# Fitting a nanobody to a RelE-family toxin

The target is a RelE-family toxin from a Lachnospiraceae toxin-antitoxin system: MEYSNFSYYLTDCAQNDLANIVEYIDRELCNRDAAISFIQHFEKEMENLCKFPNIGSRLNNIYLKRNDICKVTVKNYIVYYFVEKRKNMIVVVRIGHSLQNQDNLLK

The starting binder is a nanobody: DVQLVESGGGLVQAGGSLRLSCAASGFFLELYDMYWGRQAPGKGREWVSGITRTGTSTAYASSVKGRFTISRDNAKNTLYLQMNNLKPEDTALYYCARGLGKFPPGYGYWGQGTQVTVSS

Modelled complex:
Amino acid sequence: MEYSNFSYYLTDCAQNDLANIVEYIDRELCNRDAAISFIQHFEKEMENLCKFPNIGSRLNNIYLKRNDICKVTVKNYIVYYFVEKRKNMIVVVRIGHSLQNQDNLLK
Amino acid sequence: DVQLVESGGGLVQAGGSLRLSCAASGFFLELYDMYWGRQAPGKGREWVSGITRTGTSTAYASSVKGRFTISRDNAKNTLYLQMNNLKPEDTALYYCARGLGKFPPGYGYWGQGTQVTVSS
């Protein structure tokens, strides 16, 4: 099983989600150290996921267009992704606050 | 408002050097990976170089490796590209961009660009 060669990729939506979170922490909460810490935790969790692509939880939401969406948690946020095994790639599709409505985020 | 303003372009003879700057405002550079790209006349955008938010890792397109050096000064909120041994094929509009993760920016904020023209 090829776990050590996975890489990850953020869709445009996920890139925007991540940037919005970082800028919210930095600018609205006025806490650059927390923004840096969040990015570091995100990077560490993505590296861990690339080593062990099966560690996330599968979503049970029957209203989603896909049934292979998984999630992992980074601080107060959930990273939603799927695994493209043929390409050894983790595709991050959205990132949202843990209290956010999944259905609205994943549409 | 997020802005990226490139400067330092110009006309230079082949074999010469230029140093490009990208001044960021509206966000803190240290939160982002940063990239340079270029677009030659009549061609699509080409990725040139990238640097991680901490500056600990850099990457270069094979066409510029060994001649160009990317660097960042987070305290000045500025990204740099030192271009040495310039060739006519380096003639292009050069853009900086910000990004997050290990993805070269296809989506993200780009500056207006600075023109580099290398005469033979």

The site is mostly helical, spanning target residues from D12 to E43, with Y9 and L10 on an adjoining strand. It mixes hydrophobic side chains, such as L18, V22, I36 and I39, with charged ones, such as E23, D26, R32 and E43.

All structures and binding outcomes here are computed predictions, not laboratory measurements. Residues are numbered sequentially along each chain, without an antibody numbering scheme. Each round mutates the running best, initially the starting nanobody, and is judged against it.

## The CDR loops along the helical face

What happens with G101->N, at a CDR3 glycine that only grazes the target's Y8? The mutation is predicted to be harmful, and the variant has no reliable binding pose. Glycine allows backbone shapes that other residues resist, which may matter in this version of the loop, but its faint contact does not explain the result.

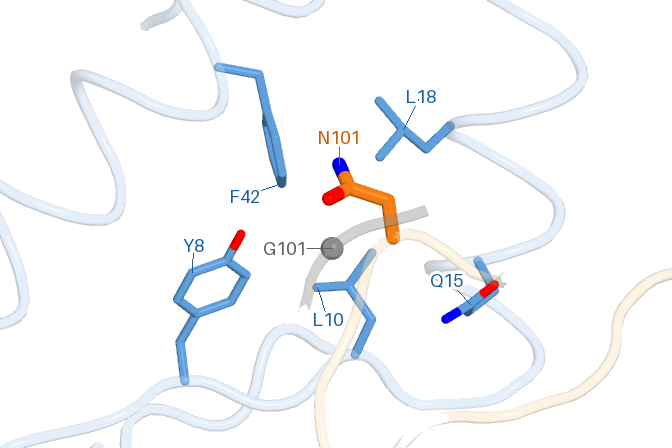
G101->N laid onto the earlier pose, with the old residue gray, the new one orange and target Y8, L10, Q15, L18 and F42 blue. Each close-up shows one of several predicted models, with close polar atoms joined by dashes; only those that persist from model to model count as bonds in the text.

How does L31->F + R53->V fare? In CDR1, L31 rests against target V22, D26, A35 and I36, while CDR2's R53 lies on target I39 and forms a salt bridge with E43. The pair is expected to reduce affinity, and no dependable pose emerges. Phenylalanine may crowd the leucine's niche and valine cannot form a salt bridge, so either could be responsible.

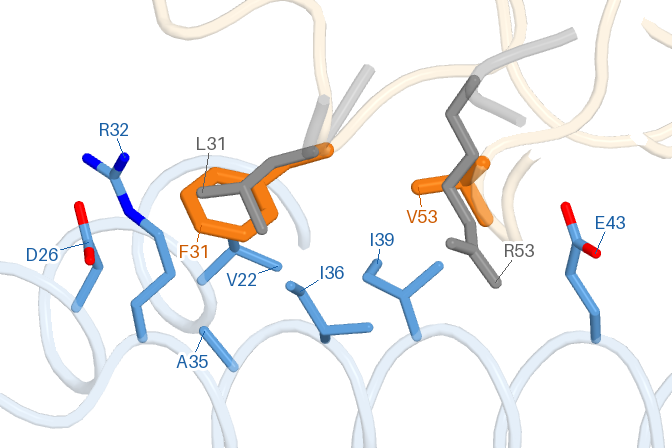
L31->F + R53->V among target V22, D26, R32, A35, I36, I39 and E43.

What about Y32->T + G99->S? CDR1's Y32 touches target A19 and hydrogen-bonds to E23, and CDR3's G99 brushes target Q15. This variant is predicted to bind more weakly. Its placement is uncertain, though threonine is plausibly too short to reach the glutamate as tyrosine does.

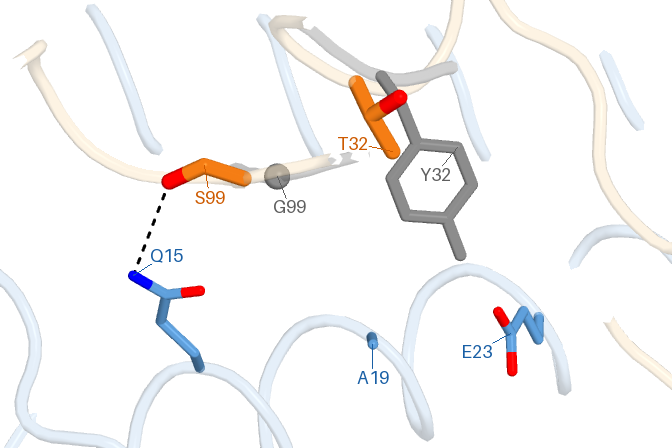
Y32->T + G99->S near target Q15, A19 and E23.

What follows from R53->K + Y107->R, which changes the partner of target E43 and a CDR3 tyrosine lying against target D12? The combination is predicted to be harmful, with no trustworthy pose to inspect. Both new side chains are positive and both neighbors acidic, which suggests that matching charges is not enough without a suitable shape.

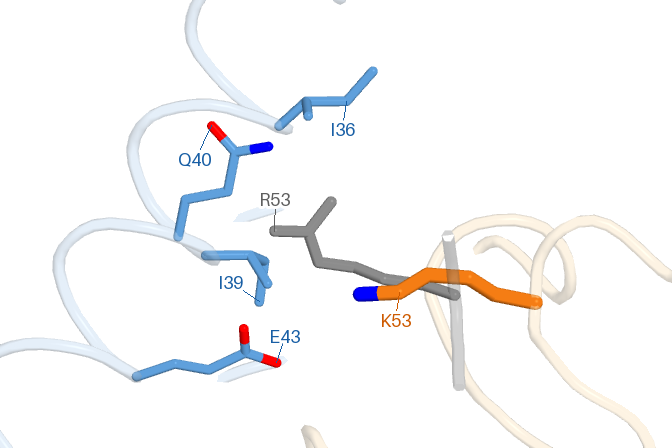
R53->K beside target I36, I39, Q40 and E43.

How does CDR1 take F28->R + Y32->H, given that F28 leans on target D26 and R32, and Y32 bonds to target E23? Affinity is expected to fall, and the new contacts cannot be assigned. Arginine might be repelled by the target's R32, or histidine might fall short of E23.

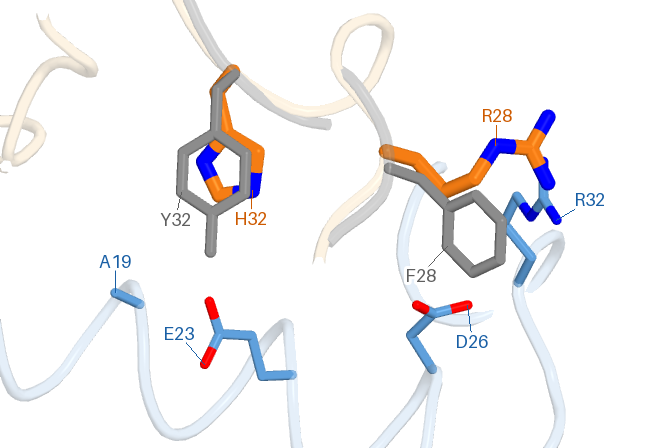
F28->R + Y32->H overlaid on the earlier pose, with target A19, E23, D26 and R32.

What does L31->N do by itself, where leucine nestles among target V22, D26, A35 and I36? It is predicted to weaken binding, leaving no convincing pose. Asparagine is close to leucine in size but polar, so this largely hydrophobic patch probably offers little in return for stripping the water from its amide.

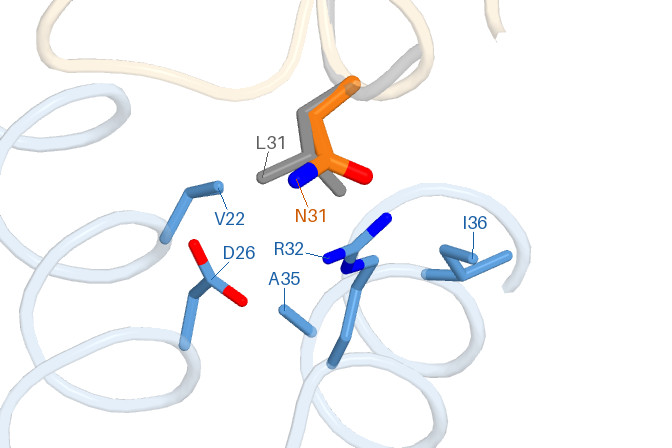
L31->N overlaid on the earlier pose, with target V22, D26, R32, A35 and I36.

And G26->W + R53->H? The backbone of CDR1's G26 hydrogen-bonds to target R27, while R53 spans target I39 and E43. Together the mutations are expected to reduce affinity. Without a settled pose, the cause could be tryptophan distorting the loop, or the shorter, mostly neutral histidine giving up the salt bridge.

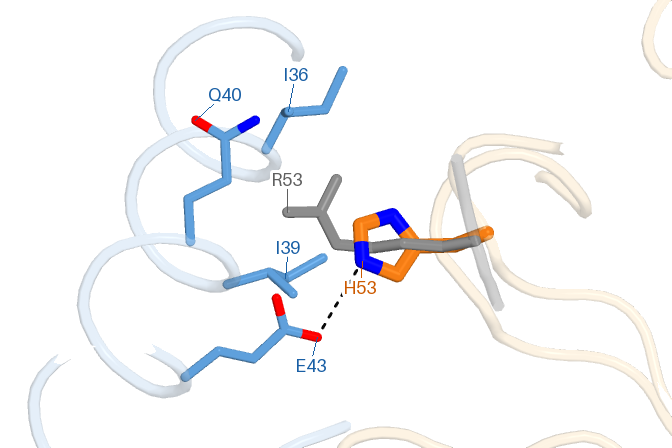
R53->H beside target I36, I39, Q40 and E43.

## CDR3 at the strand

What comes of F103->N, at a CDR3 ring resting on target Y9? The mutation is predicted to be harmless, with binding about level, and is not carried forward. N103 still touches Y9 and adds a hydrogen bond to the backbone of target L10, while the binder's D33 no longer sits near the like-charged target E43. An aromatic ring seems optional here.

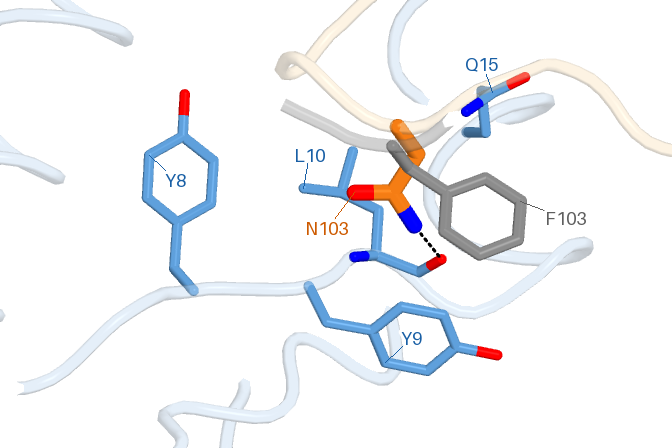
F103->N with target Y8, Y9, L10 and Q15.

## Around the target's charged side chains

How does the nanobody respond to E30->M + Y107->K, when CDR1's E30 forms a salt bridge with target R32 and Y107 touches target D12? It is predicted to bind more weakly and cannot be placed with confidence. Methionine has no charge to offer the arginine, although losing the tyrosine ring could matter too.

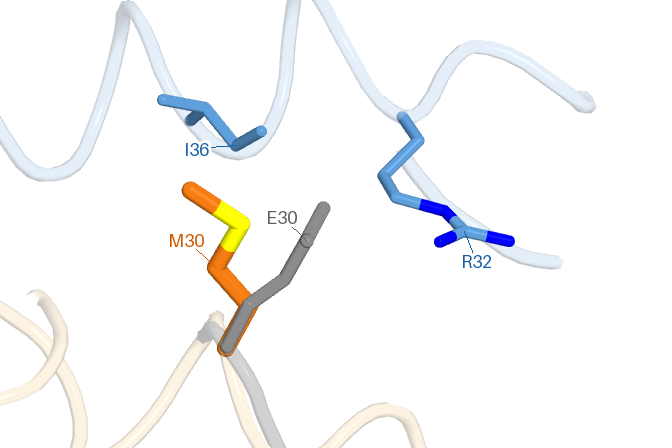
E30->M overlaid on the earlier pose, with target R32 and I36.

What if E30->D + R53->W changes the residues that pair with target R32 and E43? These mutations are predicted to be harmful, and the pose is unresolved. Aspartate keeps the charge with less reach, and tryptophan trades charge for bulk, so both salt bridges may suffer.

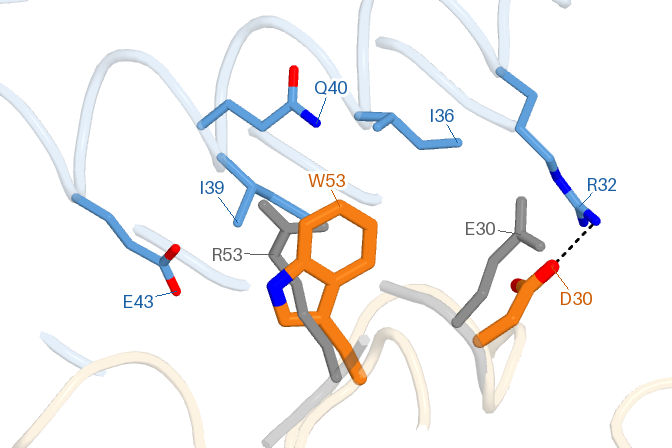
E30->D + R53->W with target R32, I36, I39, Q40 and E43.

What does Y32->R do in place of the tyrosine that meets target A19 and E23? It is expected to reduce affinity, so the starting nanobody remains the running best. Arginine could in principle pair with E23, but no credible pose shows that. The spot may prefer a rigid ring that holds its hydrogen-bond donor in position.

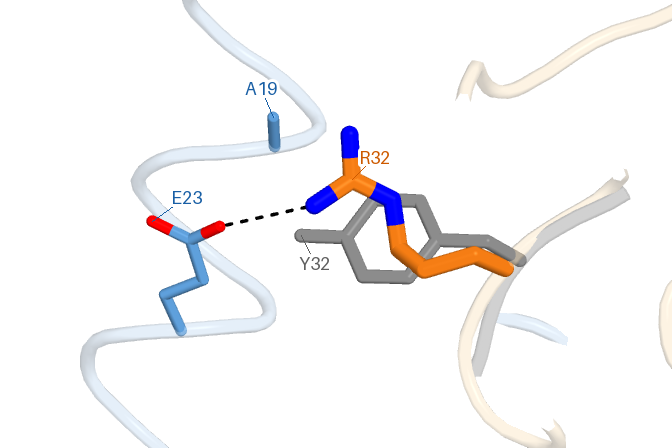
Y32->R next to target A19 and E23.

What about F28->H, at the ring lying against target D26 and R32? This mutation is predicted to be helpful and joins the running best. H28 keeps the contact with R32 and hydrogen-bonds to both residues. Nearby, the binder's L31 now reaches target I39, and its Y32 settles against target E23. A polar ring probably suits this charged pair better than a purely hydrophobic one.

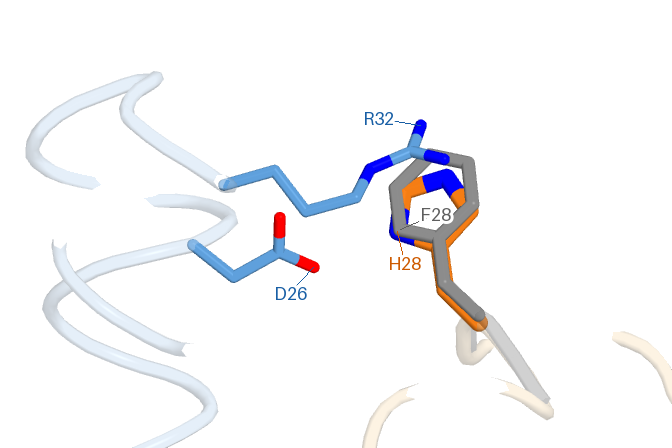
F28->H with target D26 and R32.

## CDR3 and its CDR1 neighbors

What happens with L100->F + G101->N, where CDR3's L100 sits on target L18 and A19 and G101 skims target Y8? The variant is predicted to bind far more tightly and becomes the running best.

F100 spreads across target Q15, L18, A19 and I39, and its backbone hydrogen-bonds to Q15. N101 lies along target Y9 and L10, bonding to the L10 backbone. Elsewhere, the binder's K102 gains a salt bridge to target E43, and L31 loses touch with target V22 and I39.

The larger ring likely covers more hydrophobic surface while the amide holds the strand. Since G101->N alone is predicted to harm the starting nanobody, its effect may depend on context. No round isolates L100->F, so the credit goes to the pair.

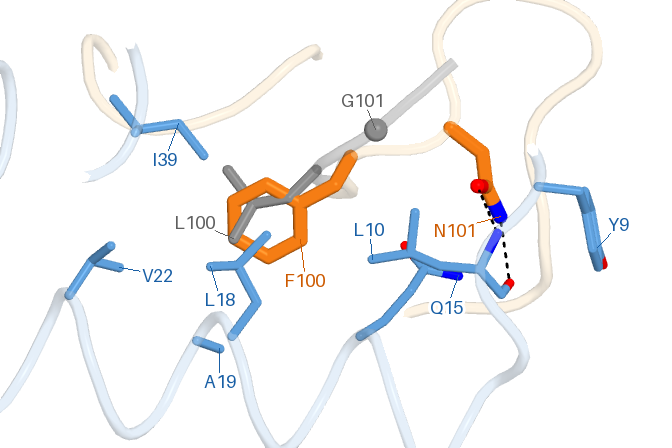
L100->F + G101->N against target Y9, L10, Q15, L18, A19, V22 and I39.

How does D33->N + P104->G fare? CDR1's D33 puts a negative charge near target E43, and CDR3's P104 has no lasting target contact. The pair is expected to enhance affinity, and both mutations are kept. Neither new residue steadily touches the target, but the binder's Y107 gains contact with target Q15 and N16. Meanwhile, K102 loses its salt bridge and E30 its packing against target R32. Relief of charge repulsion or a more flexible CDR3 could explain the gain, and this round cannot separate them.

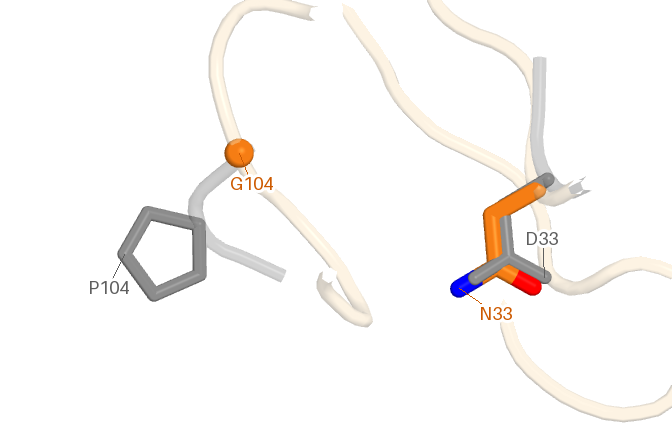
D33->N + P104->G, with no target residue close enough to be drawn.

What follows from F27->Y + Y32->M in CDR1, where F27 hardly meets target E23 and Y32 both presses on it and hydrogen-bonds to it? The change is predicted to be harmful. Y27 stays marginal, M32 touches target A19 instead of E23, and the binder's Y107 loses target D12. The missing hydrogen bond is a likely cause, consistent with the weaker predictions for every other variant that replaces Y32.

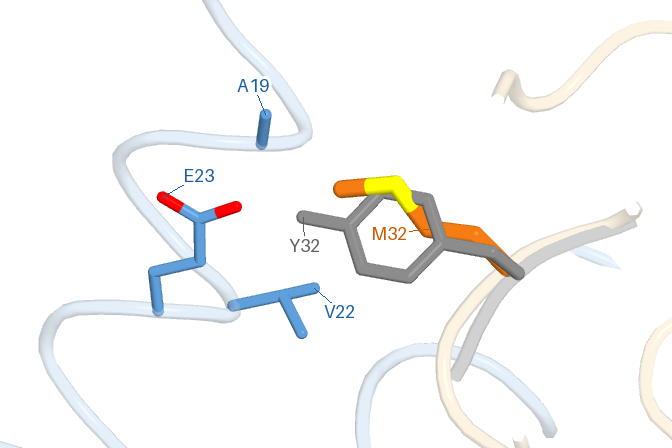
Y32->M near target A19, V22 and E23.

And F100->I + Y107->G? In the running best, F100 covers target Q15, L18, A19, V22 and I39, while Y107 lies over target D12, Q15 and N16, hydrogen-bonding to N16. This variant is predicted to bind more weakly. I100 keeps the backbone bond and touches target L10, Q15 and L18, but misses A19, V22 and I39, and G107 makes only glancing contact. Removing both rings probably leaves too much surface uncovered.

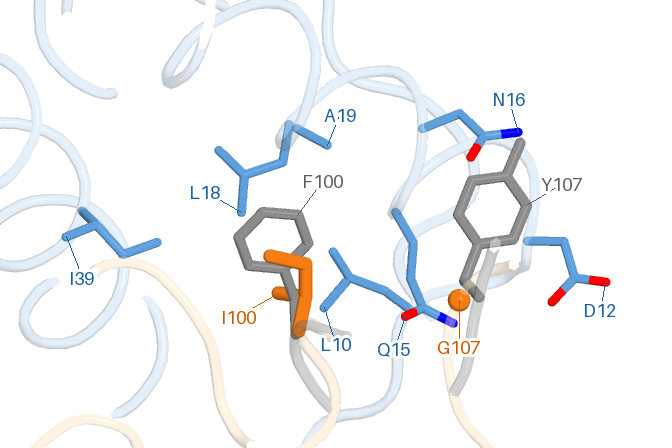
F100->I + Y107->G with target L10, D12, Q15, N16, L18, A19 and I39.

## The polar patches at target D26 and N16

What does H28->G do to a binder whose histidine hydrogen-bonds to target D26 and R32? It is predicted to be harmless, and the running best keeps H28. G28 scarcely reaches either residue, while the binder's L31 picks up contact with target R32. The histidine's bonds thus seem dispensable in this background, and its earlier advantage may have come partly from removing phenylalanine.

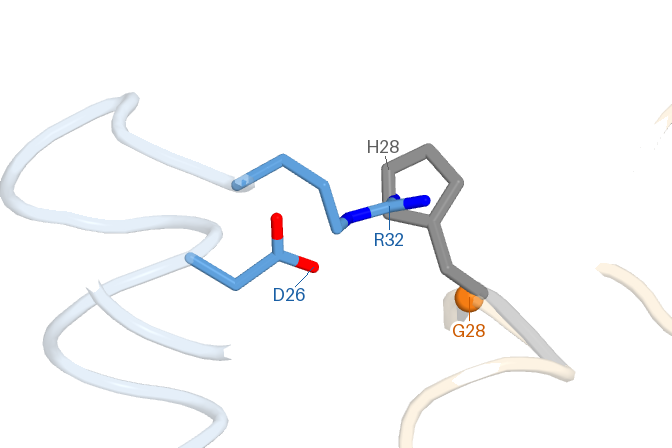
H28->G with target D26 and R32.

What about Y107->L, at the tyrosine covering target D12, Q15 and N16? Affinity is expected to stay about the same, so Y107 remains. Leucine still lies against Q15 and N16 but gives up D12 and the hydrogen bond. The binder's P105 gains contact with target Y9 and a backbone hydrogen bond to Q15, which may compensate.

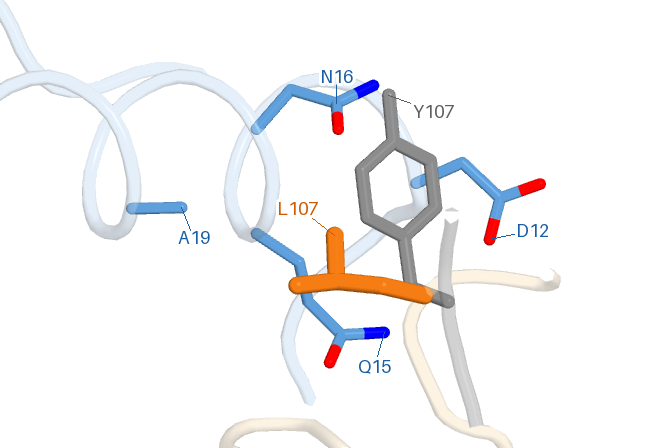
Y107->L beside target D12, Q15, N16 and A19.

## The whole interface

The best design overall carries F28->H + D33->N + L100->F + G101->N + P104->G and is predicted to bind far more tightly than the start, with a confidently modelled interface.

Its sequence is: DVQLVESGGGLVQAGGSLRLSCAASGFHLELYNMYWGRQAPGKGREWVSGITRTGTSTAYASSVKGRFTISRDNAKNTLYLQMNNLKPEDTALYYCARGFNKFGPGYGYWGQGTQVTVSS

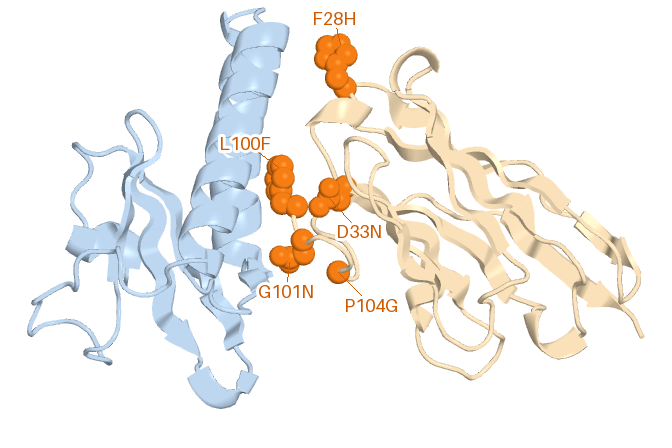
The final complex, with the target pale blue, the binder pale orange and the side chains that differ from the start as orange spheres.

Against this target, the predictions favor hydrophobic side chains on the helical face: an aromatic at binder position 100 over target L18, A19, V22 and I39, and leucine at 31 against target A35 and I36. Alongside F100, they favor asparagine at 101 to bond with the target's strand.

Around these, they favor polar groups with enough reach. The binder's Y32 and R98 engage target E23, its E30 pairs with target R32, its R53 pairs with target E43, and its G26 backbone meets target R27. Support is firmest for Y32, since G26, E30 and R53 change only in combinations and R98 is never varied. Neutral N33 and flexible G104 are favored as a pair.

Binder positions 28, 103 and 107 allow some freedom, with glycine, asparagine and leucine respectively predicted to be harmless. The predictions argue against a polar residue at 31, replacing Y32, shrinking 100 and 107 together, and adding a positive charge merely because an acidic target residue is nearby.